Client: The target is 23S rRNA (Guanine745-N1)-methyltransferase from Bacillota.

Target sequence: MGIVICPKCREKLSVDGNSLKCVNNHSFDFSREGYVNLLLTNKSGDKKGDSRDSAHARHNFLAKGYYDLLKNAIGKKMQGTVLDICCGEGYYDTYDGELYGFDLSKEMVRLAAKSNKNGKYFVANLSQIPIEDKSIDTAIHLFAPFNDREFSRVLEDDGVLYSVIPGENHLIEMKELLYDVPYRNDEKAPDSEILQLVEREKVSEKVHISNDDLYELFSMTPYFYRTSEENKNRLKTAGDIDLTVEFVILKYKK

Starting minibinder: GELTDEQLEEVLDENFDFLYERFEAVRTYKDLQKVVRGIMPEGPSFDDFTHMAYGYYYSVIRRV

Co-folded model of the target and the binder:
Amino acid sequence: MGIVICPKCREKLSVDGNSLKCVNNHSFDFSREGYVNLLLTNKSGDKKGDSRDSAHARHNFLAKGYYDLLKNAIGKKMQGTVLDICCGEGYYDTYDGELYGFDLSKEMVRLAAKSNKNGKYFVANLSQIPIEDKSIDTAIHLFAPFNDREFSRVLEDDGVLYSVIPGENHLIEMKELLYDVPYRNDEKAPDSEILQLVEREKVSEKVHISNDDLYELFSMTPYFYRTSEENKNRLKTAGDIDLTVEFVILKYKK
Amino acid sequence: GELTDEQLEEVLDENFDFLYERFEAVRTYKDLQKVVRGIMPEGPSFDDFTHMAYGYYYSVIRRV
Repeated sequence: MGIVICPKCREKLSVDGNSLKCVNNHSFDFSREGYVNLLLTNKSGDKKGDSRDSAHARHNFLAKGYYDLLKNAIGKKMQGTVLDICCGEGYYDTYDGELYGFDLSKEMVRLAAKSNKNGKYFVANLSQIPIEDKSIDTAIHLFAPFNDREFSRVLEDDGVLYSVIPGENHLIEMKELLYDVPYRNDEKAPDSEILQLVEREKVSEKVHISNDDLYELFSMTPYFYRTSEENKNRLKTAGDIDLTVEFVILKYKK
Repeated sequence: GELTDEQLEEVLDENFDFLYERFEAVRTYKDLQKVVRGIMPEGPSFDDFTHMAYGYYYSVIRRV
């Protein structure tokens, strides 16, 4: 936890027994799984969207390998000290060097810490990342809000951020089953005056997906809550399909 | 003044539909702050409420 700082006073945290402590005597205990909760409040990111069951369902789904294209592409980019920004259950954290990960969801962080013994995990909000300035060589950022000020702050001067957005045709076959006129994703990169977009790489493939797995993926999309029961039933009876998985990897530098 | 965590949770629950309808268009943390201003103006509880609303946003969007 050498680059992790106190979320309350921003002073360096040091290991003291089973805790991290700062010079102002703020103390944060390691969990049994080895993560630390660095949120300043008792507010949980798990209240409405996450439960132990939901986190485990997501973990089990990703383990089936449908997103291996992205996992492999991102894995090749990690070097030096790595930060996984909003890491979830740590599916992408295959790097065997120095890796830190954080998420707002305690249940996701618990799973990440259990799954990846090499990683150093903490519960935190991306609005105020408890990481030292200029400490990260590679940051990865998948499917979370873009906070260029915090991302730029934690990056080394020569550090890079890889931010991933869905490709134009990501999951298009699912959308064609759900809607008469399916929307394609907008591939517009987040704008920033302090991080410069220097490369753009698209990765895309079709994966064969069972109908049960297709519905499981659908239940985890933002489309799920606004889809009628009639259209949900169309998906339940669609059978196995070939599904497009497509991502745009955006490389940013300071 | 400053609202308690229970009061902030009540405000969140009362405004769930408003937030949910707008989350898909949120790309940046500044976008999220703009959405929160539709519920709560700048003030002593704004940052705490934005933190809590971010939990909703992340849980809804992250599931993909």

Consultant: All structures and binding changes here come from a computational model judging predicted interfaces, not from measurement.

Client: Binder D48 grazes target T41. Would D48T help or hurt the interaction?

Consultant: Neither, really, in the prediction. T48 has no steady partner, and binder D5 and M52 leave target K43. The start remains the incumbent, the best design so far and the basis of the next variant.

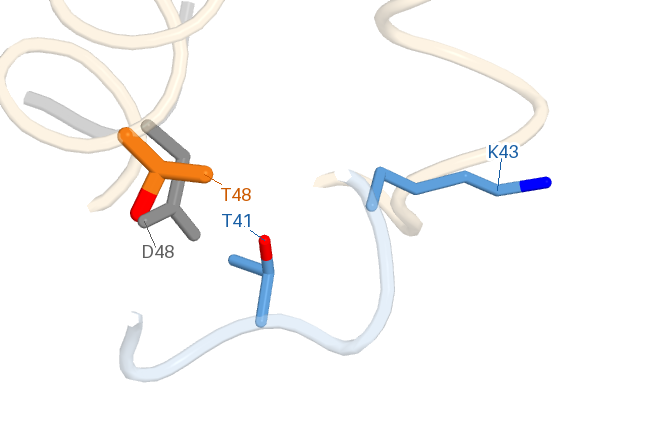
D48T near target T41 and K43, with the old side chain gray, the new orange and target residues blue. Only one of the repeated predictions is pictured each time, with dashes for its possible hydrogen bonds; some don't hold up in repeat predictions, and the text doesn't count them.

Client: Binder R27 pairs backbones with target F146 and salt-bridges D186; binder R63's backbone hydrogen-bonds to target R58. Do R27Y and R63Q make association less stable?

Consultant: Yes, predicted association becomes less stable. No reliable pose emerges, so contacts cannot explain why or single out either edit.

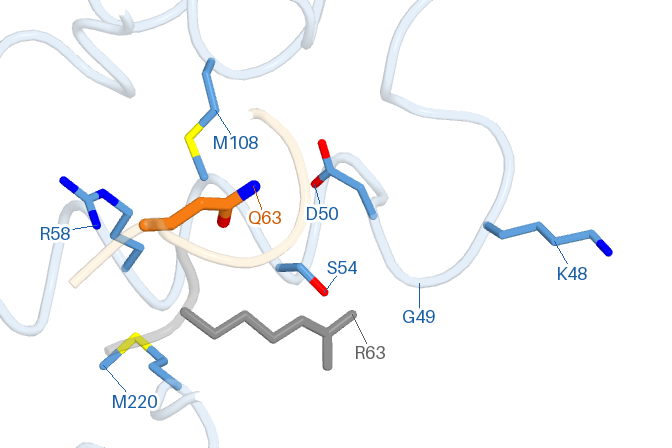
The R63Q site, with target R58, M108 and M220.

Client: Binder H51, in helix 3, touches and hydrogen-bonds to target N125. Suppose H51Q were present. Would this be a poorer binder?

Consultant: No, a far better one, as modelled. Q51 keeps that bond, adds others to target T41 and the K43 backbone, and rests against L104. Its flexible amide probably bridges polar partners that histidine cannot span. This becomes the incumbent.

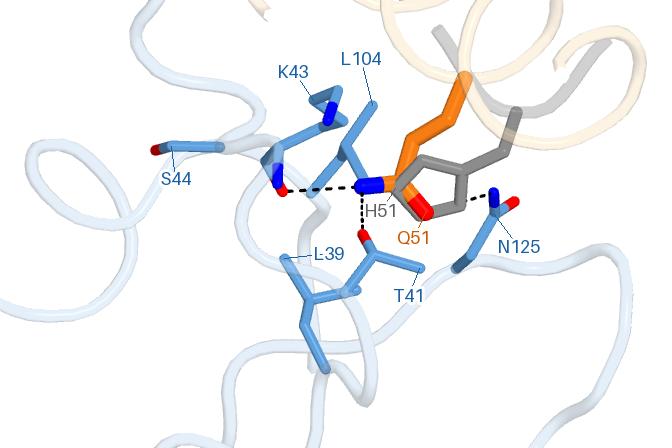
H51Q among target T41, K43, L104 and N125.

Client: Binder D48 now salt-bridges target K43, while binder G55 skims target G45 and L104. Would D48N with G55Y help or hurt?

Consultant: Hurt, the model says. N48 loses the salt bridge, and Y55 lies against target G45, D46 and S105. Either lost charge or added bulk could be responsible.

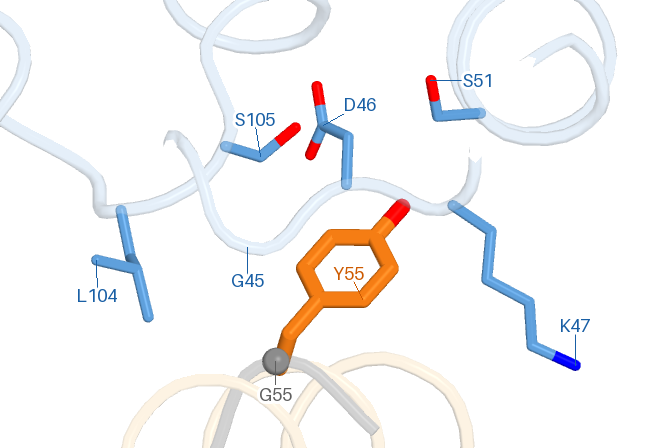
G55Y beside target G45, D46 and S105.

Client: Binder E9 lightly touches target K47 and K48. Does E9K make association less stable?

Consultant: Yes, computed stability falls. K9 holds no steady contact, and binder Q51 loses its bond to target K43 and its contact with L104. Repulsion from the nearby lysines is a plausible cause.

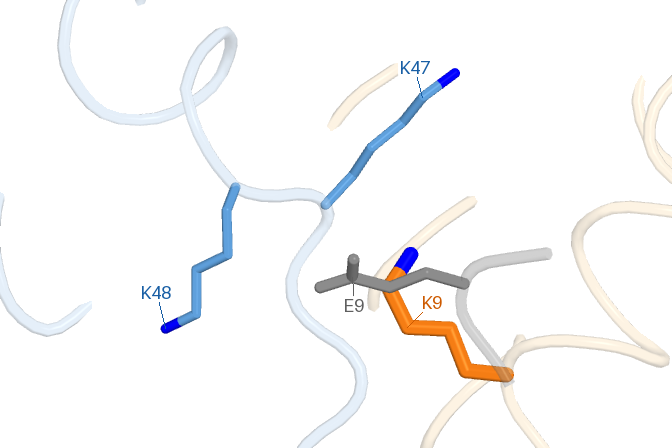
E9K near target K47 and K48.

Client: Binder Y54 rests on target L104, L126 and P145; binder Y56 has no steady partner. Would Y54L with Y56L make a poorer binder?

Consultant: No, a better one by prediction, and both edits carry forward. L54 retains target L104 and P145, while L56 brushes target G45. Binder Y58 gains target C86 and L104. Smaller side chains may let helix 3 settle, though neither edit is isolated.

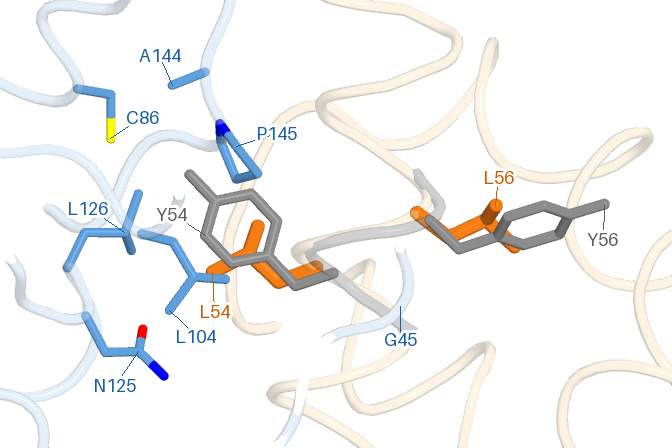
Y54L and Y56L with target G45, L104, L126 and P145.

Client: Binder Y58 contacts target C86, L104, A144 and P145. Binder R63, in the tail, touches target M220 and hydrogen-bonds with R58 and S219. Would Y58L plus R63L help or hurt?

Consultant: Help, as predicted, giving a new incumbent. L58 keeps target C86 and A144, and L63 nestles against target L62, Y67, L217 and M220. Leucine plausibly suits these largely nonpolar patches, but the credit belongs to the pair.

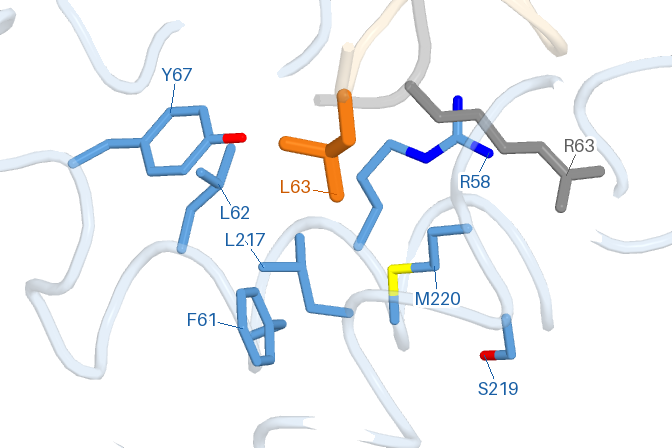
R63L among target R58, L62, Y67, L217 and M220.

Client: In helix 1, binder L12 skims target G45 and K48, and binder Y20 hydrogen-bonds to the target backbone at P222 and Y225. Do L12Q and Y20L destabilize association?

Consultant: No, modelled stability is about the same, so the incumbent stays. Q12 remains peripheral, and L20 touches target Y225 without either hydrogen bond, suggesting those bonds are dispensable.

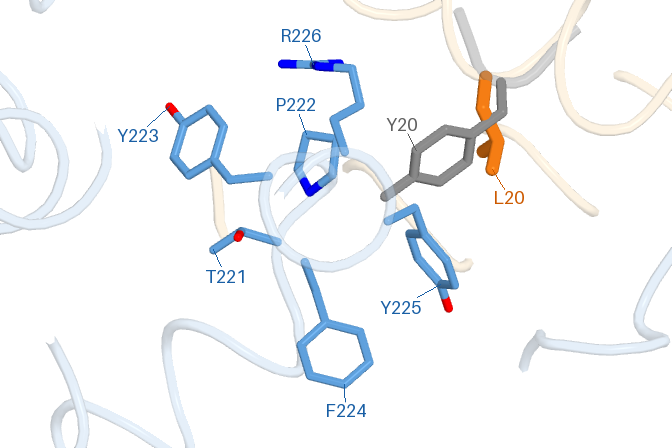
Y20L beside target P222 and Y225.

Client: Binder Q51 hydrogen-bonds to target T41, K43 and N125. Binder V64 sits against target F143, P166 and P222, its backbone bonding to Y67 and H170. Suppose Q51F and V64F were present. A poorer binder?

Consultant: Yes, a poorer one is expected. F51 still touches target K43, L104 and N125 but forms no hydrogen bonds, and F64 makes only glancing contacts. Lost polar anchoring at either site could explain it.

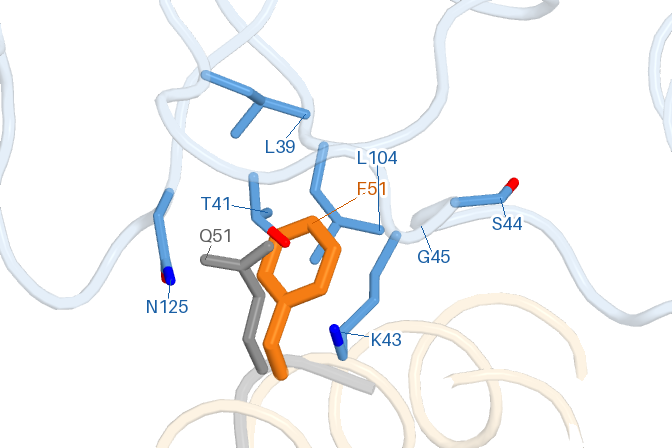
Q51F with target T41, K43, L104 and N125.

Client: Binder V60 touches target P222, and binder L63 occupies the patch around target L62 and L217. Would V60I with L63Y help or hurt?

Consultant: Neither, really, in the model. I60 adds target Y225, while Y63 keeps target M220 and shifts to R58 and M108. The new packing may simply replace the old.

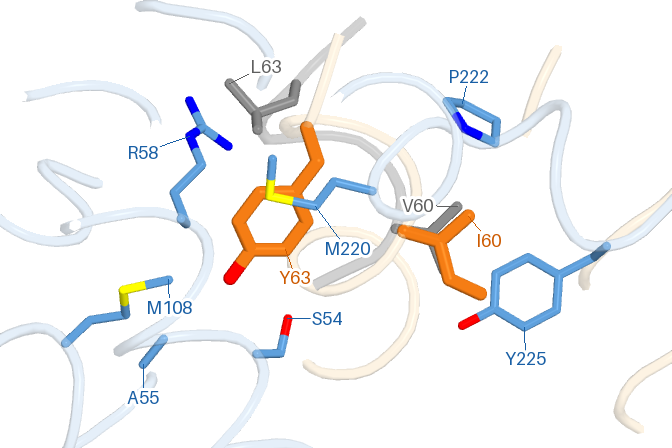
L63Y and V60I with target R58, M108, M220, P222 and Y225.

Client: Binder E24 salt-bridges target R226, hydrogen-bonds to Y183 and touches P222; binder L63 has its nonpolar patch. Do E24L and L63K make association less stable?

Consultant: No, predicted stability is about the same. L24 only grazes target P222, and K63 target R58 and F143. The contacts don't explain this tolerance, though it suggests neither old side chain is essential.

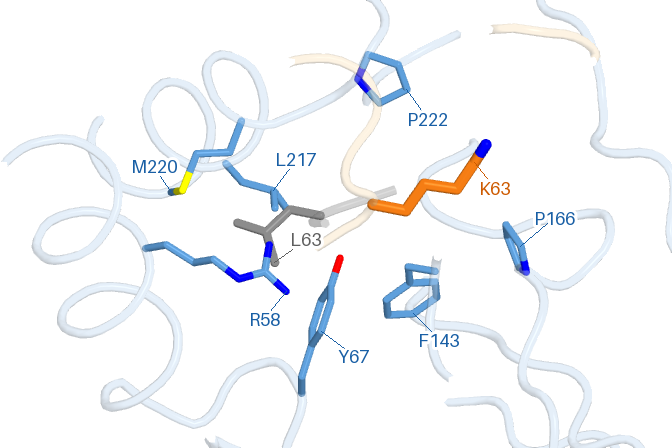
L63K near target R58, F143, L217 and M220.

Client: Binder Y29, in helix 2, touches target L126, S127 and N147 and pairs backbones with F146. Binder G55 skims target S44 and L104. With Y29F and G55E, would binding be poorer?

Consultant: No, it is computed to be about as good. F29 loses only target N147, so the hydroxyl seems unnecessary. E55 hydrogen-bonds to target S44 and G45, a gain perhaps offset by the negative D46 nearby.

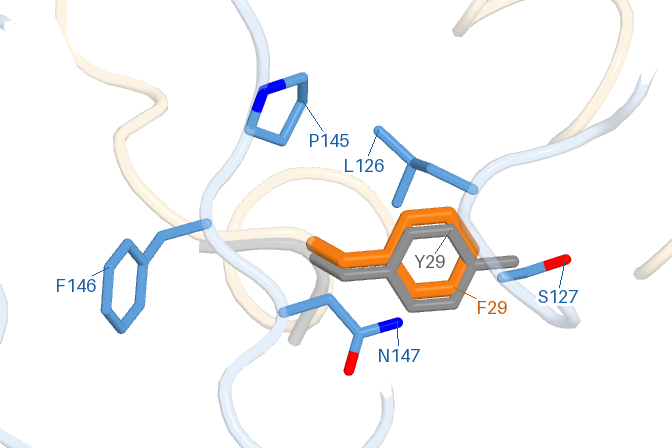
Y29F with target L126, S127, F146 and N147.

Client: Binder Q51 bridges target T41 and N125 and bonds to the T41 and K43 backbone. Would Q51E help or hurt?

Consultant: Neither, really, by prediction. E51 drops the backbone bonds but still hydrogen-bonds to target T41 and N125, which suggests that bridge is what matters.

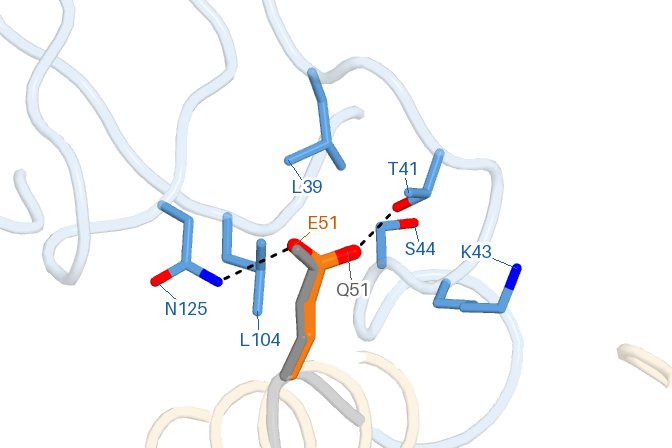
Q51E among target T41, K43 and N125.

Client: Binder Y29 lies against target L126, S127 and N147; binder S59 touches target G49, its backbone bonding to R58. Do Y29F and S59E destabilize association?

Consultant: No, modelled stability hardly changes. F29 again gives up target N147, and E59 leaves target G49. Both keep their backbone hydrogen bonds, which may explain the tolerance.

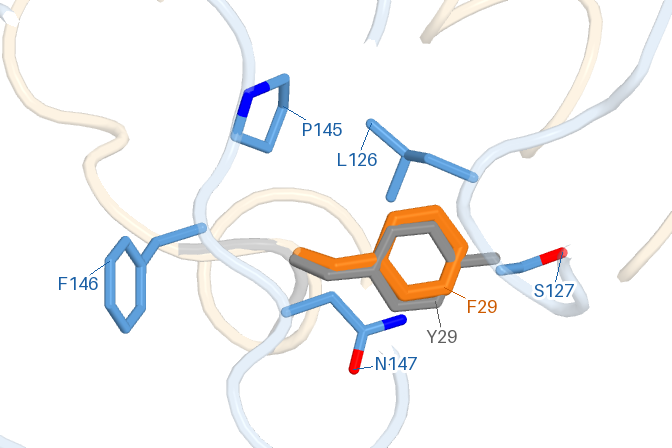
Y29F beside target L126, S127 and F146.

Client: Binder Y29 also has that backbone bond to target F146. Suppose Y29P were present. Would this be a poorer binder?

Consultant: Yes, a far poorer one, the model predicts. P29 touches target P145 and N147 but loses L126, S127 and the F146 bond. Proline has no backbone NH to donate, which probably breaks the pairing. Binder Y20 and E24 each lose a hydrogen bond too.

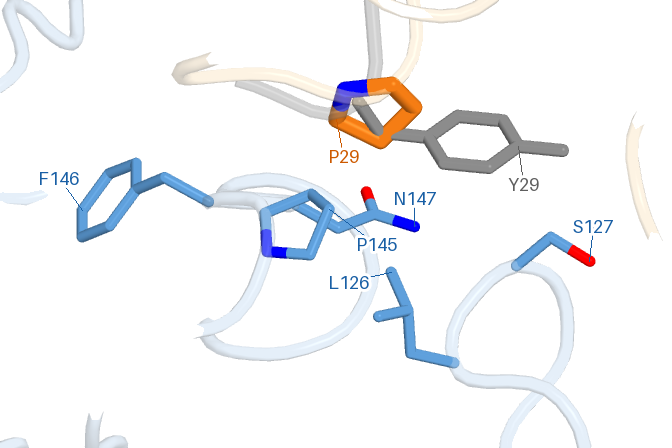
Y29P with target P145, F146 and N147.

Client: Binder E24 engages target Y183, P222 and R226, and binder Q51 bridges target T41 and N125. Would E24D with Q51F help or hurt?

Consultant: Hurt, as computed. D24 keeps only the salt bridge to target R226, and F51 again packs without hydrogen bonds. Since a variant carrying E24L holds level and both carrying Q51F decline, Q51F is the likelier cause, though it is not isolated.

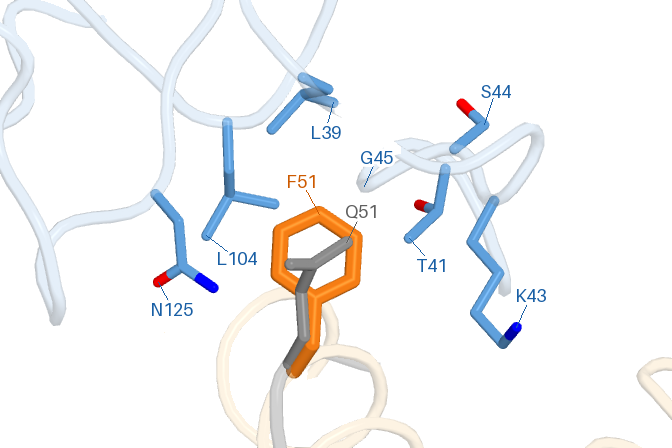
Q51F among target L39, T41, K43, L104 and N125.

Client: Binder Y29 contacts target L126, S127, F146 and N147. Does Y29E make association less stable?

Consultant: No, expected stability is about the same. E29 keeps target L126, S127 and the F146 backbone bond, and hydrogen-bonds to N147. The backbone apparently matters more than the ring.

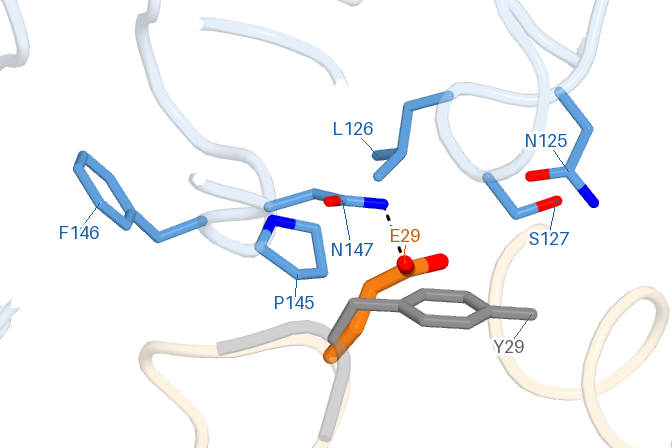
Y29E with target L126, S127, F146 and N147.

Client: Binder L56 leans on target K48. Suppose L56T were present. Would binding be poorer?

Consultant: No, about as good as before, in the prediction. T56 hydrogen-bonds to the target backbone at G45, and binder helix 1 gains contacts with target K47, probably an even exchange.

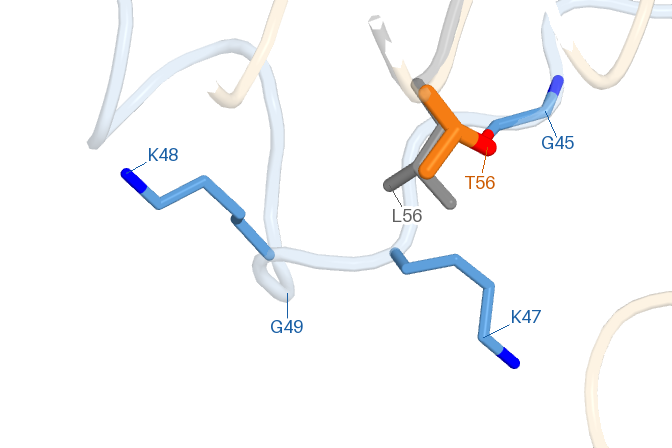
L56T near target G45, K47 and K48.

Client: Which design ranks best overall?

Consultant: The incumbent carrying H51Q, Y54L, Y56L, Y58L and R63L. It is predicted to bind far better than the start, with a confidently modelled interface.

Final sequence: GELTDEQLEEVLDENFDFLYERFEAVRTYKDLQKVVRGIMPEGPSFDDFTQMALGLYLSVIRLV

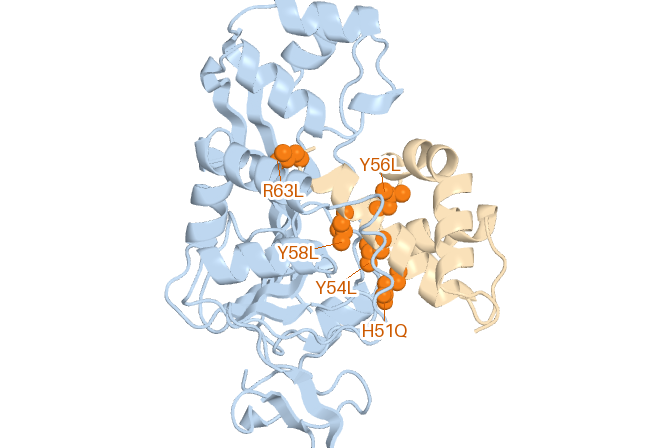
The final complex, with the target pale blue, the binder pale orange and side chains that differ from the start as orange spheres.

Client: What does this target want from a binder?

Consultant: The predictions favor two anchors. One is glutamine or glutamate at binder position 51, bridging target T41 and N125. The other is backbone pairing with target F146 through binder positions 27 and 29; tyrosine, phenylalanine and glutamate all serve at 29.

They also favor leucines at binder positions 54 and 58, against the target's nonpolar C86, L104, A144 and P145. Those gains come paired with leucines at 56 and 63, positions that accept polar replacements too.

They argue against proline at binder position 29, lysine at 9 near the target's lysines, and probably phenylalanine at 51. Keeping binder R27, D48 and V64 and avoiding tyrosine at 55 looks prudent, though that evidence comes only from paired edits.